Side-chain preferences of a minibinder against a betaproteobacterial transcriptional repressor

An exposed methionine, sharing a helix with a tyrosine, an arginine and an aspartate, stood at the centre of the site studied on this transcriptional repressor from Betaproteobacteria. A second tyrosine and a cluster of basic residues lay nearby. All the interfaces described here were generated by computation, and the effects on binding were predicted from them rather than measured.

The target sequence, possibly a single domain of the protein, was: MTNIDSVLSHAEEYCQNNRIRLTPKRKQVLYALVKAEKALSAYELIEELKRKFNNVLQPMSIYRILDFLTANQLIHRLSTANKFIACSHITCNHAHEAPQFLICGSCHKVTEINIDKSLMSTLRGNIQKEGFKLVSPQLELSCMCDDCASGINLI

The starting minibinder, 92 residues long, was: GDEDDYDDDDDPDDELDKLMNKVYKRFEKKAKEDGYDVKEYFSKLDVYMYQVRKGNLSPKEVLKILKRLIKNDPERADVYRIFYEVLKEAID

Here is the predicted structure of the unmutated complex.
């Protein structure tokens, strides 16, 4: 695992190479998500930036920042909870179509995985047979992590 | 220097931004004053305000949804009433 500074450096390089501007506020939001290693809501991010950076953002500013970071694949929006998580592939060169997420229903741990293109192609085919077109291939799968299944995460 | 350091994520003249900022700030203040856990309820209401931001719902349609939630989810009705009142005042 690379440290937070390495992840931010890759994000800055990616943005510079694509003529995308990573402003100080955008960088602070990305930093907070990378450091959290879990999904955060917009409200949690507003409070985190206030606490850590003494930076009070307007609510619409945070949403515009989150939209920007999502559109540029630096973070992902988990639609069922309306929370955001840093992309686990910021530091790698692998192209992938869309992330798939495993979400523990007990401790709320989130893990990003990649599903093979052949499996995704099969899924698209099955969906198309029912008269649907998959317009958002991001999957969010309700699971139980091993720690919760074994009882380690019991309160 | 001659840099592009302006904040692209702020638009003080955008009427939707003004509405949304006003609603969220007033909701937070009133919910805290009334003793509600703002964090717990904020994300649930945020789903509807996300739809307004994306143009899929109007603020008036959210008011109608809030009325239904007050009736159908009495456990949280007081929080929905706070949001309803704040949103209605902001539209007016």
């Amino acid at each position: 695992m690379t440290n937070i500074d390495s992840v931010l450096s890759h994000a800055e390089e990616y943005c510079q190479n694509n003529r995308i501007r990573l402003t100080p506020k955008r960088k602070q939001v990305l930093y907070a998500l990378v450091k959290a290693e879990k999904a955060l809501s917009a409200y949690e991010l507003i409070e985190e930036l206030k606490r850590k950076f003494n930076n009070v953002l307007q609510p619409m500013s945070i949403y515009r920042i989150l939209d920007f970071l999502t559109a540029n694949q630096l973070i992902h929006r988990l639609s069922t909870a309306n929370k955001f998580i840093a992309c686990s592939h910021i530091t790698c060169n692998h192209a992938h179509e869309a992330p798939q997420f495993l979400i523990c229903g007990s401790c709320h741990k989130v893990t990003e995985i990649n599903i093979d293109k052949s499996l995704m192609s099969t899924l698209r085919g099955n969906i198309q047979k029912e008269g649907f077109k998959l317009v958002s291939p991001q999957l969010e799968l309700s699971c139980m992590c091993d720690d919760c299944a074994s009882g380690i995460n019991l309160i | 220097g001659d840099e592009d350091d302006y904040d692209d994520d702020d638009d003080p003249d955008d009427e939707l931004d003004k509405l949304m900022n006003k609603v969220y700030k007033r909701f937070e203040k009133k919910a805290k004053e009334d003793g509600y856990d703002v964090k717990e309820y904020f994300s649930k209401l945020d789903v509807y305000m996300y739809q307004v931001r994306k143009g899929n719902l109007s603020p008036k349609e959210v008011l109608k949804i809030l009325k239904r939630l007050i009736k159908n989810d009495p456990e949280r009705a007081d929080v929905y009433r706070i949001f309803y009142e704040v949103l209605k005042e902001a539209i007016d």

An acidic loop near the binder's N-terminus faced target R21, K25 and R26. The binder's first helix crossed target P59 and M60, and its second ran from target Y43 past Y63 to D67 and R77. Each mutant was made from, and compared with, the best design at that point, called the template.

The mutant D5N/N21Q gave a large predicted loss. In the template, binder D5 formed a salt bridge with target R21, while binder N21, in the first helix, lay against target P59 and M60 and hydrogen-bonded to the M60 backbone. The mutant could not be placed reliably on the target. Removing a charge or lengthening an amide that was already within reach of the backbone could each have been costly, but the two changes were not separated.

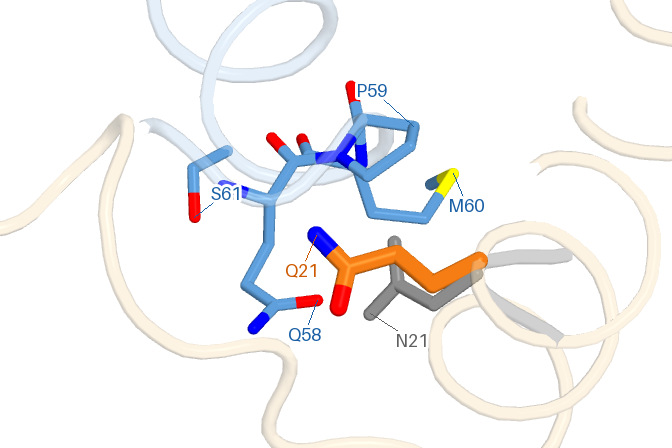
N21Q with the mutant laid onto the template's pose, showing the old side chain in gray, the new one in orange and target Q58, P59, M60 and S61 in blue. Here and below, any dashes link polar atoms that lie close in one sampled model; the text follows the consensus of the predictions, so the two can differ.

With D7Y, predicted binding was essentially unchanged. This loop residue gave up its salt bridge with target K25 and, as tyrosine, rested against target R21. Binder D8 took over the bridge, and binder D9 added contacts with target T23 and R26, suggesting that neighbouring acids could cover for one another. The change was not kept.

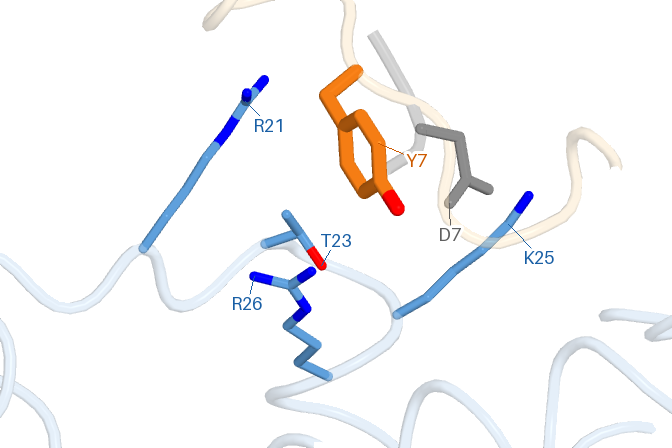
D7Y beside target R21, T23, K25 and R26.

Y24R, in the first helix, brought a large predicted loss. The tyrosine had lain against target P59 and Y63, and with arginine no dependable model of the complex emerged. A flexible, charged side chain was probably a poor substitute for a flat ring on this largely nonpolar surface.

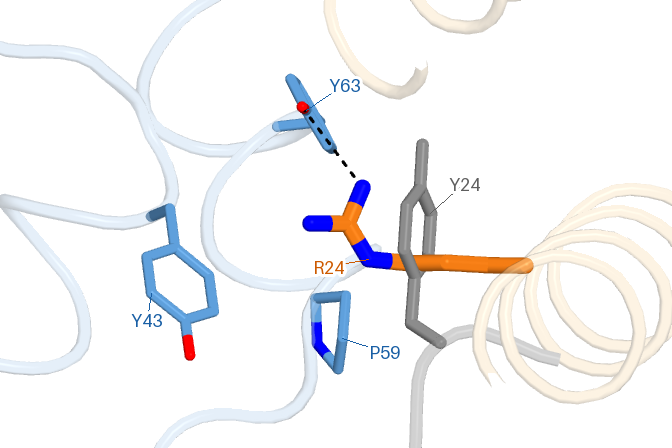
Y24R with target Y43, P59 and Y63.

K25E/R53Y produced a predicted gain and became the template. Binder K25, in the first helix, had hydrogen-bonded to target Q58, whereas the glutamate made no lasting contact. In the second helix, binder R53 had touched target M60 and Y63 and formed a salt bridge with D67. The tyrosine retained M60 and Y63, extended over R64 and D67, and hydrogen-bonded to D67. Elsewhere, binder Y50 gained contact with target Y63 as binder Y24 lost its packing there. Broader coverage by the ring, without a positive charge beside target R64, offered a plausible explanation, although neither change was tested alone.

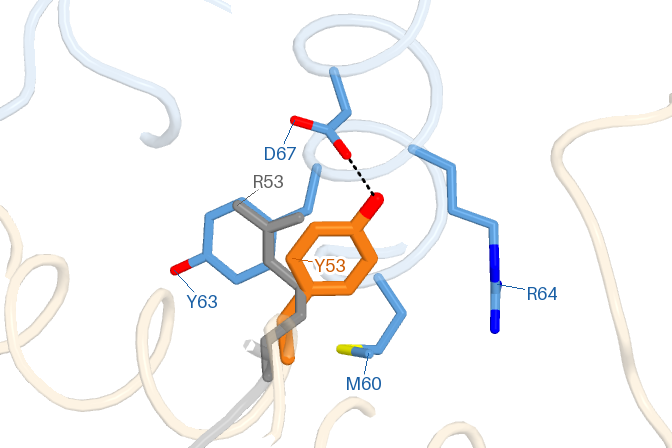
R53Y among target M60, Y63, R64 and D67.

A large predicted loss followed from F42Y/K54Y, both in the second helix. Binder F42 had rested on target Y43, and binder K54 had formed a salt bridge with target D67. The mutant had no convincing bound arrangement, so it remained unclear whether the added hydroxyl at position 42, the replacement of the lysine, or both were responsible.

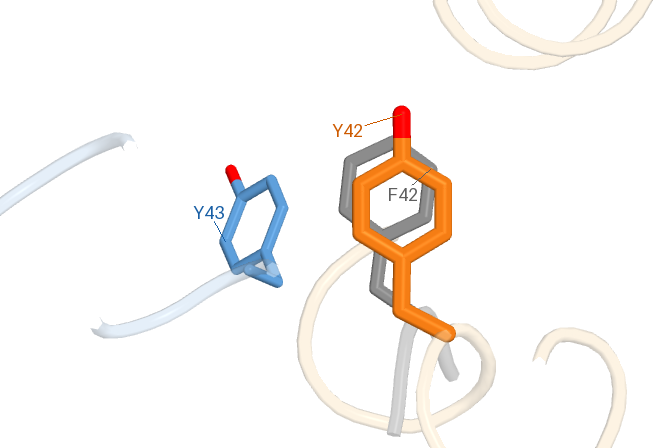
F42Y next to target Y43.

The single change Y50M also led to a large predicted loss. From the second helix, the tyrosine had contacted target Y63, R77 and N82 and hydrogen-bonded to D67. The position of the methionine mutant on the target was too uncertain to interpret. Methionine offered neither a broad ring nor a hydroxyl, and hydrophobicity alone appeared insufficient for this partly polar patch.

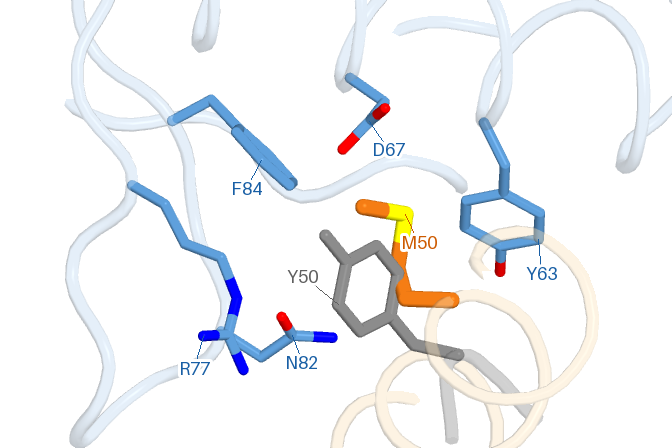
Y50M with target Y63, D67, R77, N82 and F84.

For D10Q/Y50R, the result was a predicted loss. Binder R50 formed a salt bridge with target D67, but no longer met Y63 and brought its charge close to that of target R77. In the loop, position 10 exchanged its salt bridge with target K25 for contact with Q58 and M60, while binder D8 and D9 rearranged among the basic residues. Repulsion and the missing ring may have outweighed the new bridge, though the shifted loop could also have contributed.

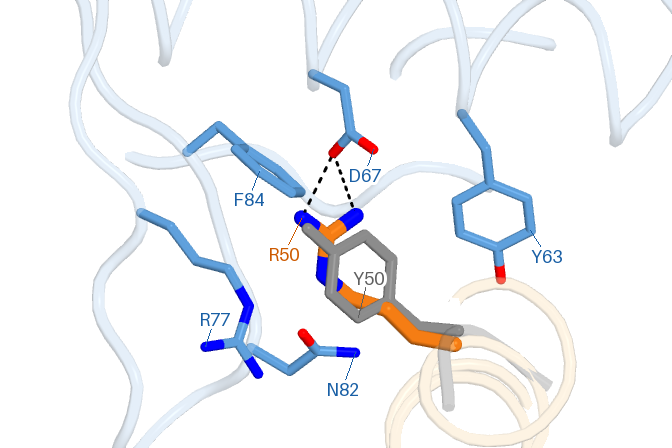
Y50R with target Y63, D67, R77, N82 and F84.

Y53D registered a predicted loss as well. The aspartate still touched target M60 and paired with R64, but surrendered the tyrosine's contact with Y63 and its hydrogen bond to D67. It also placed a negative charge near that target aspartate. With opposite charges so close together on the target, a short acid apparently could not engage one without meeting the other.

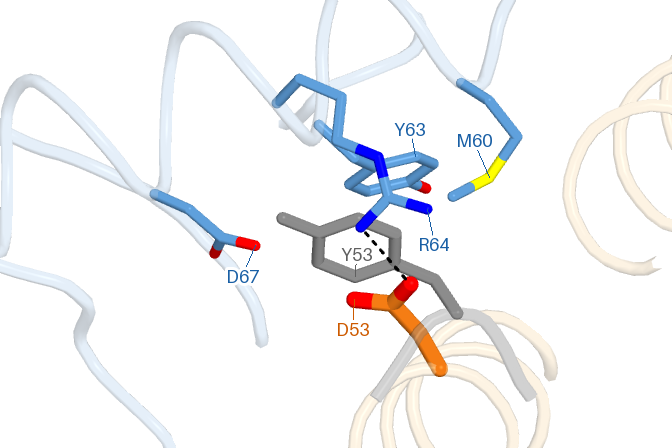
Y53D among target M60, Y63, R64 and D67.

Y24W yielded a predicted gain and was carried forward. In the template, the tyrosine lay on target P59 and hydrogen-bonded to Y63. Tryptophan gave up that bond but spanned from P59 to target Y43, and binder M49 came into contact with target Y63. Taken with the arginine mutant, this suggested that position 24 benefited more from a broad aromatic surface than from a polar tip.

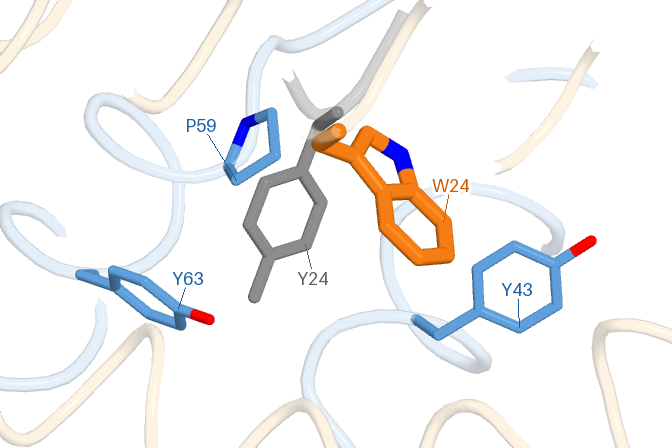
Y24W with target Y43, P59 and Y63.

F42M/M49F added a further predicted gain, and both changes entered the template. Within the second helix, methionine at position 42 preserved the contact with target Y43, while position 49 moved from target P59 and Y63 to M60. Binder W24 now reached target Y63, binder E28 settled against target Y43, and the hydrogen bond between binder D46 and target Y63 became one involving the backbone. The exchange may have let the nonpolar core of the interface fit better as a whole, but neither change could be credited individually.

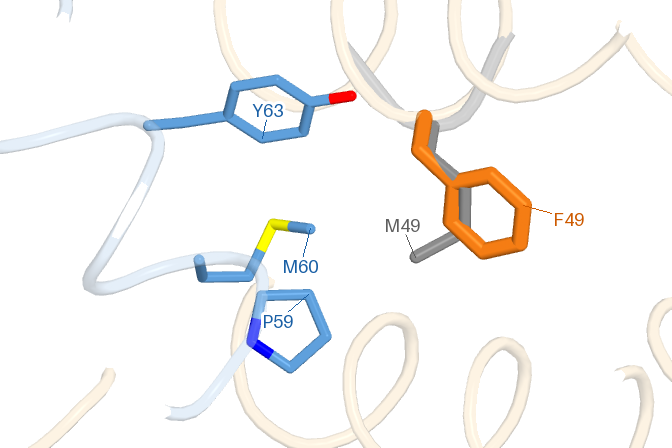
M49F beside target P59, M60 and Y63.

D7L/R26L made no appreciable difference to predicted binding. Binder D7 had touched target T23, and the leucine found no stable partner. Binder position 26, in the first helix, had no persistent contact as either residue. Neither leucine seemed placed to bury its surface against the target, and the template was retained.

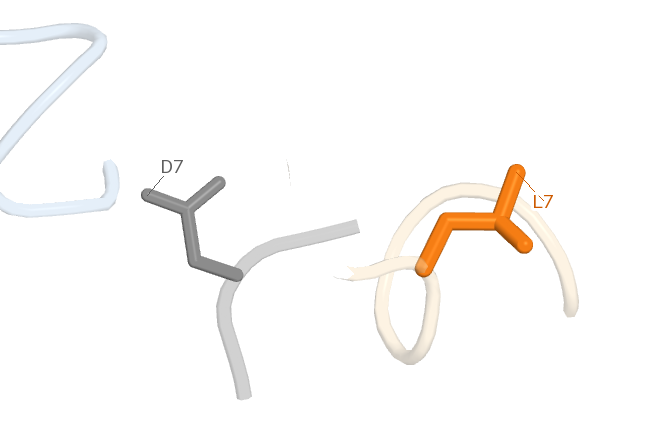
D7L with the template laid onto the mutant's pose and no target residue near enough to be drawn.

The prediction for D7L/D11K was likewise level with the template. Binder L7 again lost target T23 and only grazed target R26, while loop position 11 brushed target R64 whether acidic or basic. Tolerance of a charge reversal suggested that this position lay at the margin of the interface.

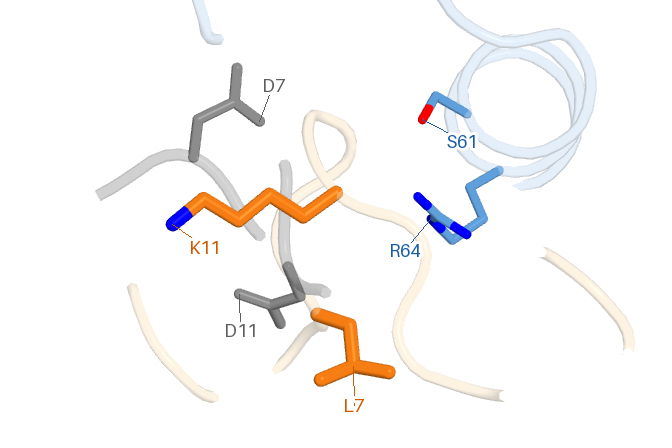
D7L and D11K with target S61 and R64, the template laid onto the mutant's pose.

K39M/Y53F gave neither a predicted gain nor a loss and was not adopted. In the second helix, M39 lay against target Y43 and E44 as the lysine had. Binder F53 maintained contact with target M60, Y63, R64 and D67 but lacked the hydrogen bond to D67. Unless the two changes offset each other, the ring at position 53 mattered more than its hydroxyl.

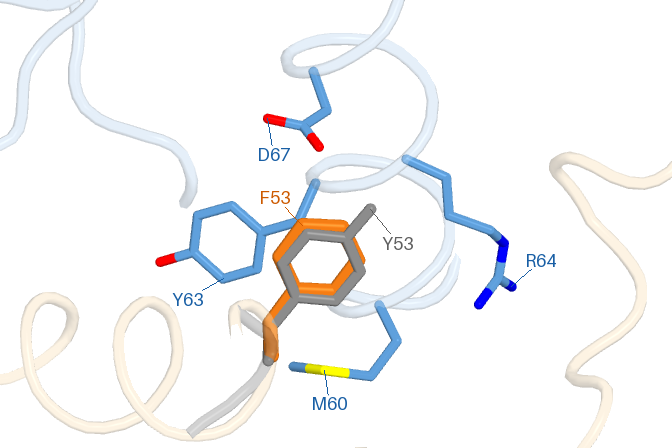
Y53F among target M60, Y63, R64 and D67.

The combination Y53F/K54Y resulted in a predicted loss. Here binder F53 held only target Y63 and R64, and binder Y54 scarcely reached D67, with which the lysine had formed a salt bridge. Target D67 was thus largely released by both positions. Because Y53F had been tolerated in the preceding mutant, K54Y was the likelier cause, consistent with F42Y/K54Y, although it was never examined alone.

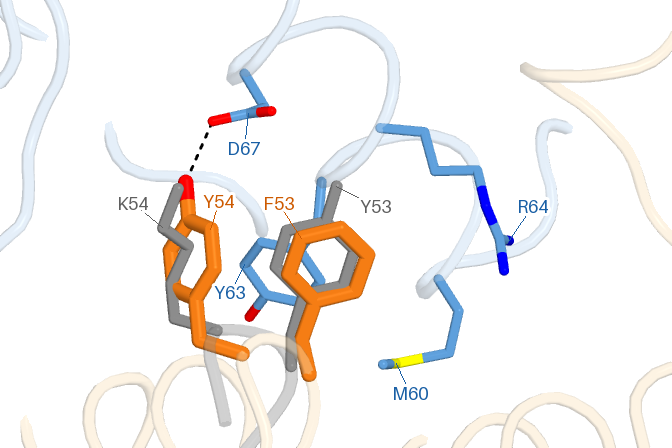
Y53F and K54Y with target M60, Y63, R64 and D67.

E3N/E28K left predicted binding about where it was. Binder E3, in the loop, had only skimmed target R21, and the asparagine made no sustained contact. In the first helix, binder K28 stayed against target Y43 and replaced a like-charge approach to target E47 with a salt bridge, but lost the glutamate's hydrogen bond to Y43. These effects may have cancelled, and the changes were not kept.

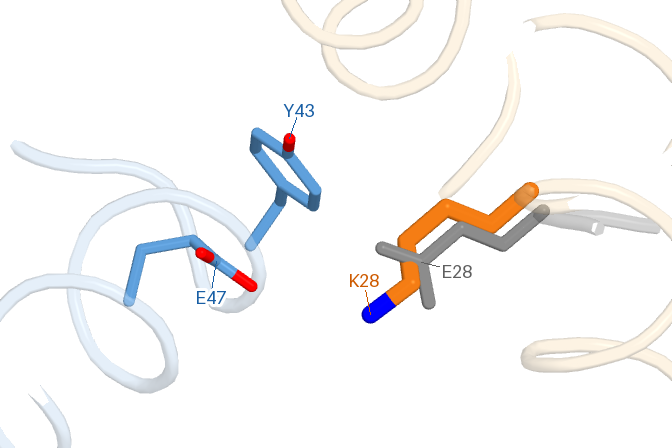
E28K beside target Y43 and E47.

S43K/Y50I incurred a predicted loss. Binder S43, in the second helix, had hardly reached the target, whereas the lysine met target S41, N82 and K83 and hydrogen-bonded to the A81 backbone. Binder I50 kept target Y63 but lost R77 and N82, and some loop contacts also disappeared. Given the other replacements of Y50, the smaller, branched side chain was the more probable cause, though the lysine's effect was not isolated.

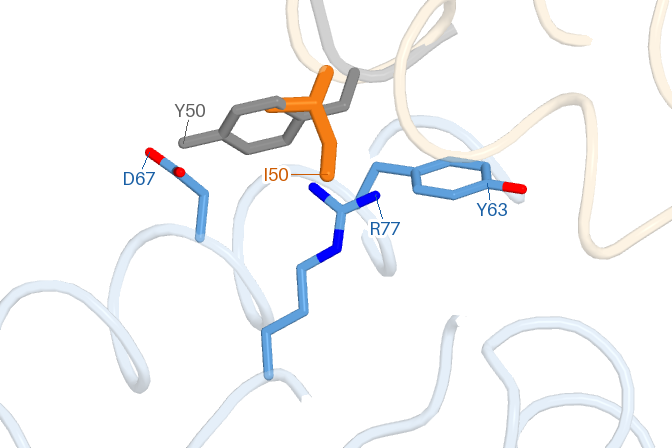
Y50I with target Y63, D67 and R77, the template laid onto the mutant's pose.

The best design overall was the template established by F42M/M49F, which differed from the start by Y24W/K25E/F42M/M49F/R53Y. It showed a large predicted gain over the starting design, and its interface was modelled with confidence.

Its sequence was: GDEDDYDDDDDPDDELDKLMNKVWERFEKKAKEDGYDVKEYMSKLDVYFYQVYKGNLSPKEVLKILKRLIKNDPERADVYRIFYEVLKEAID

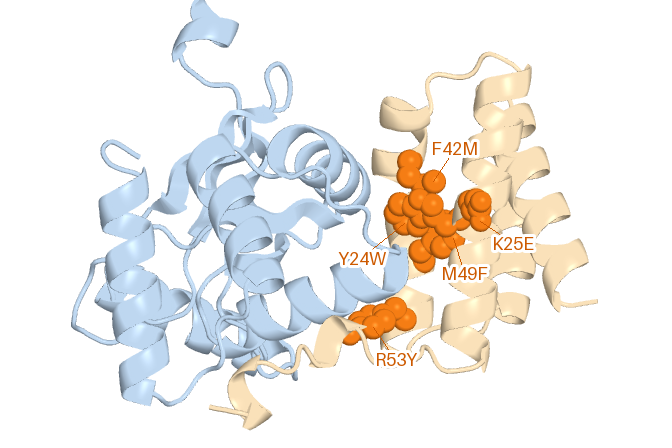
The whole final complex, with the target in pale blue, the binder in pale orange and the side chains that differ from the start as orange spheres.

Overall, the predictions favored aromatic side chains around target P59, M60 and Y63. Binder position 24 did best as tryptophan, which also reached target Y43 and I46. Position 50 did best as tyrosine, against target Y63, R77 and N82, and position 53 as a ring lying across target M60, Y63, R64 and D67. Binder M42 and F49 were favored as a pair. Around this core, the best design retained polar anchors, with binder N21 at the target M60 backbone, K54 at target D67, and D9, D10 and D17 at target R26, K25 and R64, respectively.

Binder positions 3, 7, 11, 26, 28 and 39 tolerated the changes tried, mostly in pairs, without predicted benefit. The predictions argued against arginine at position 24, aspartate at 53 and non-aromatic residues at 50. Less directly, they also disfavored giving up the lysine at 54 or altering D5 and N21 together.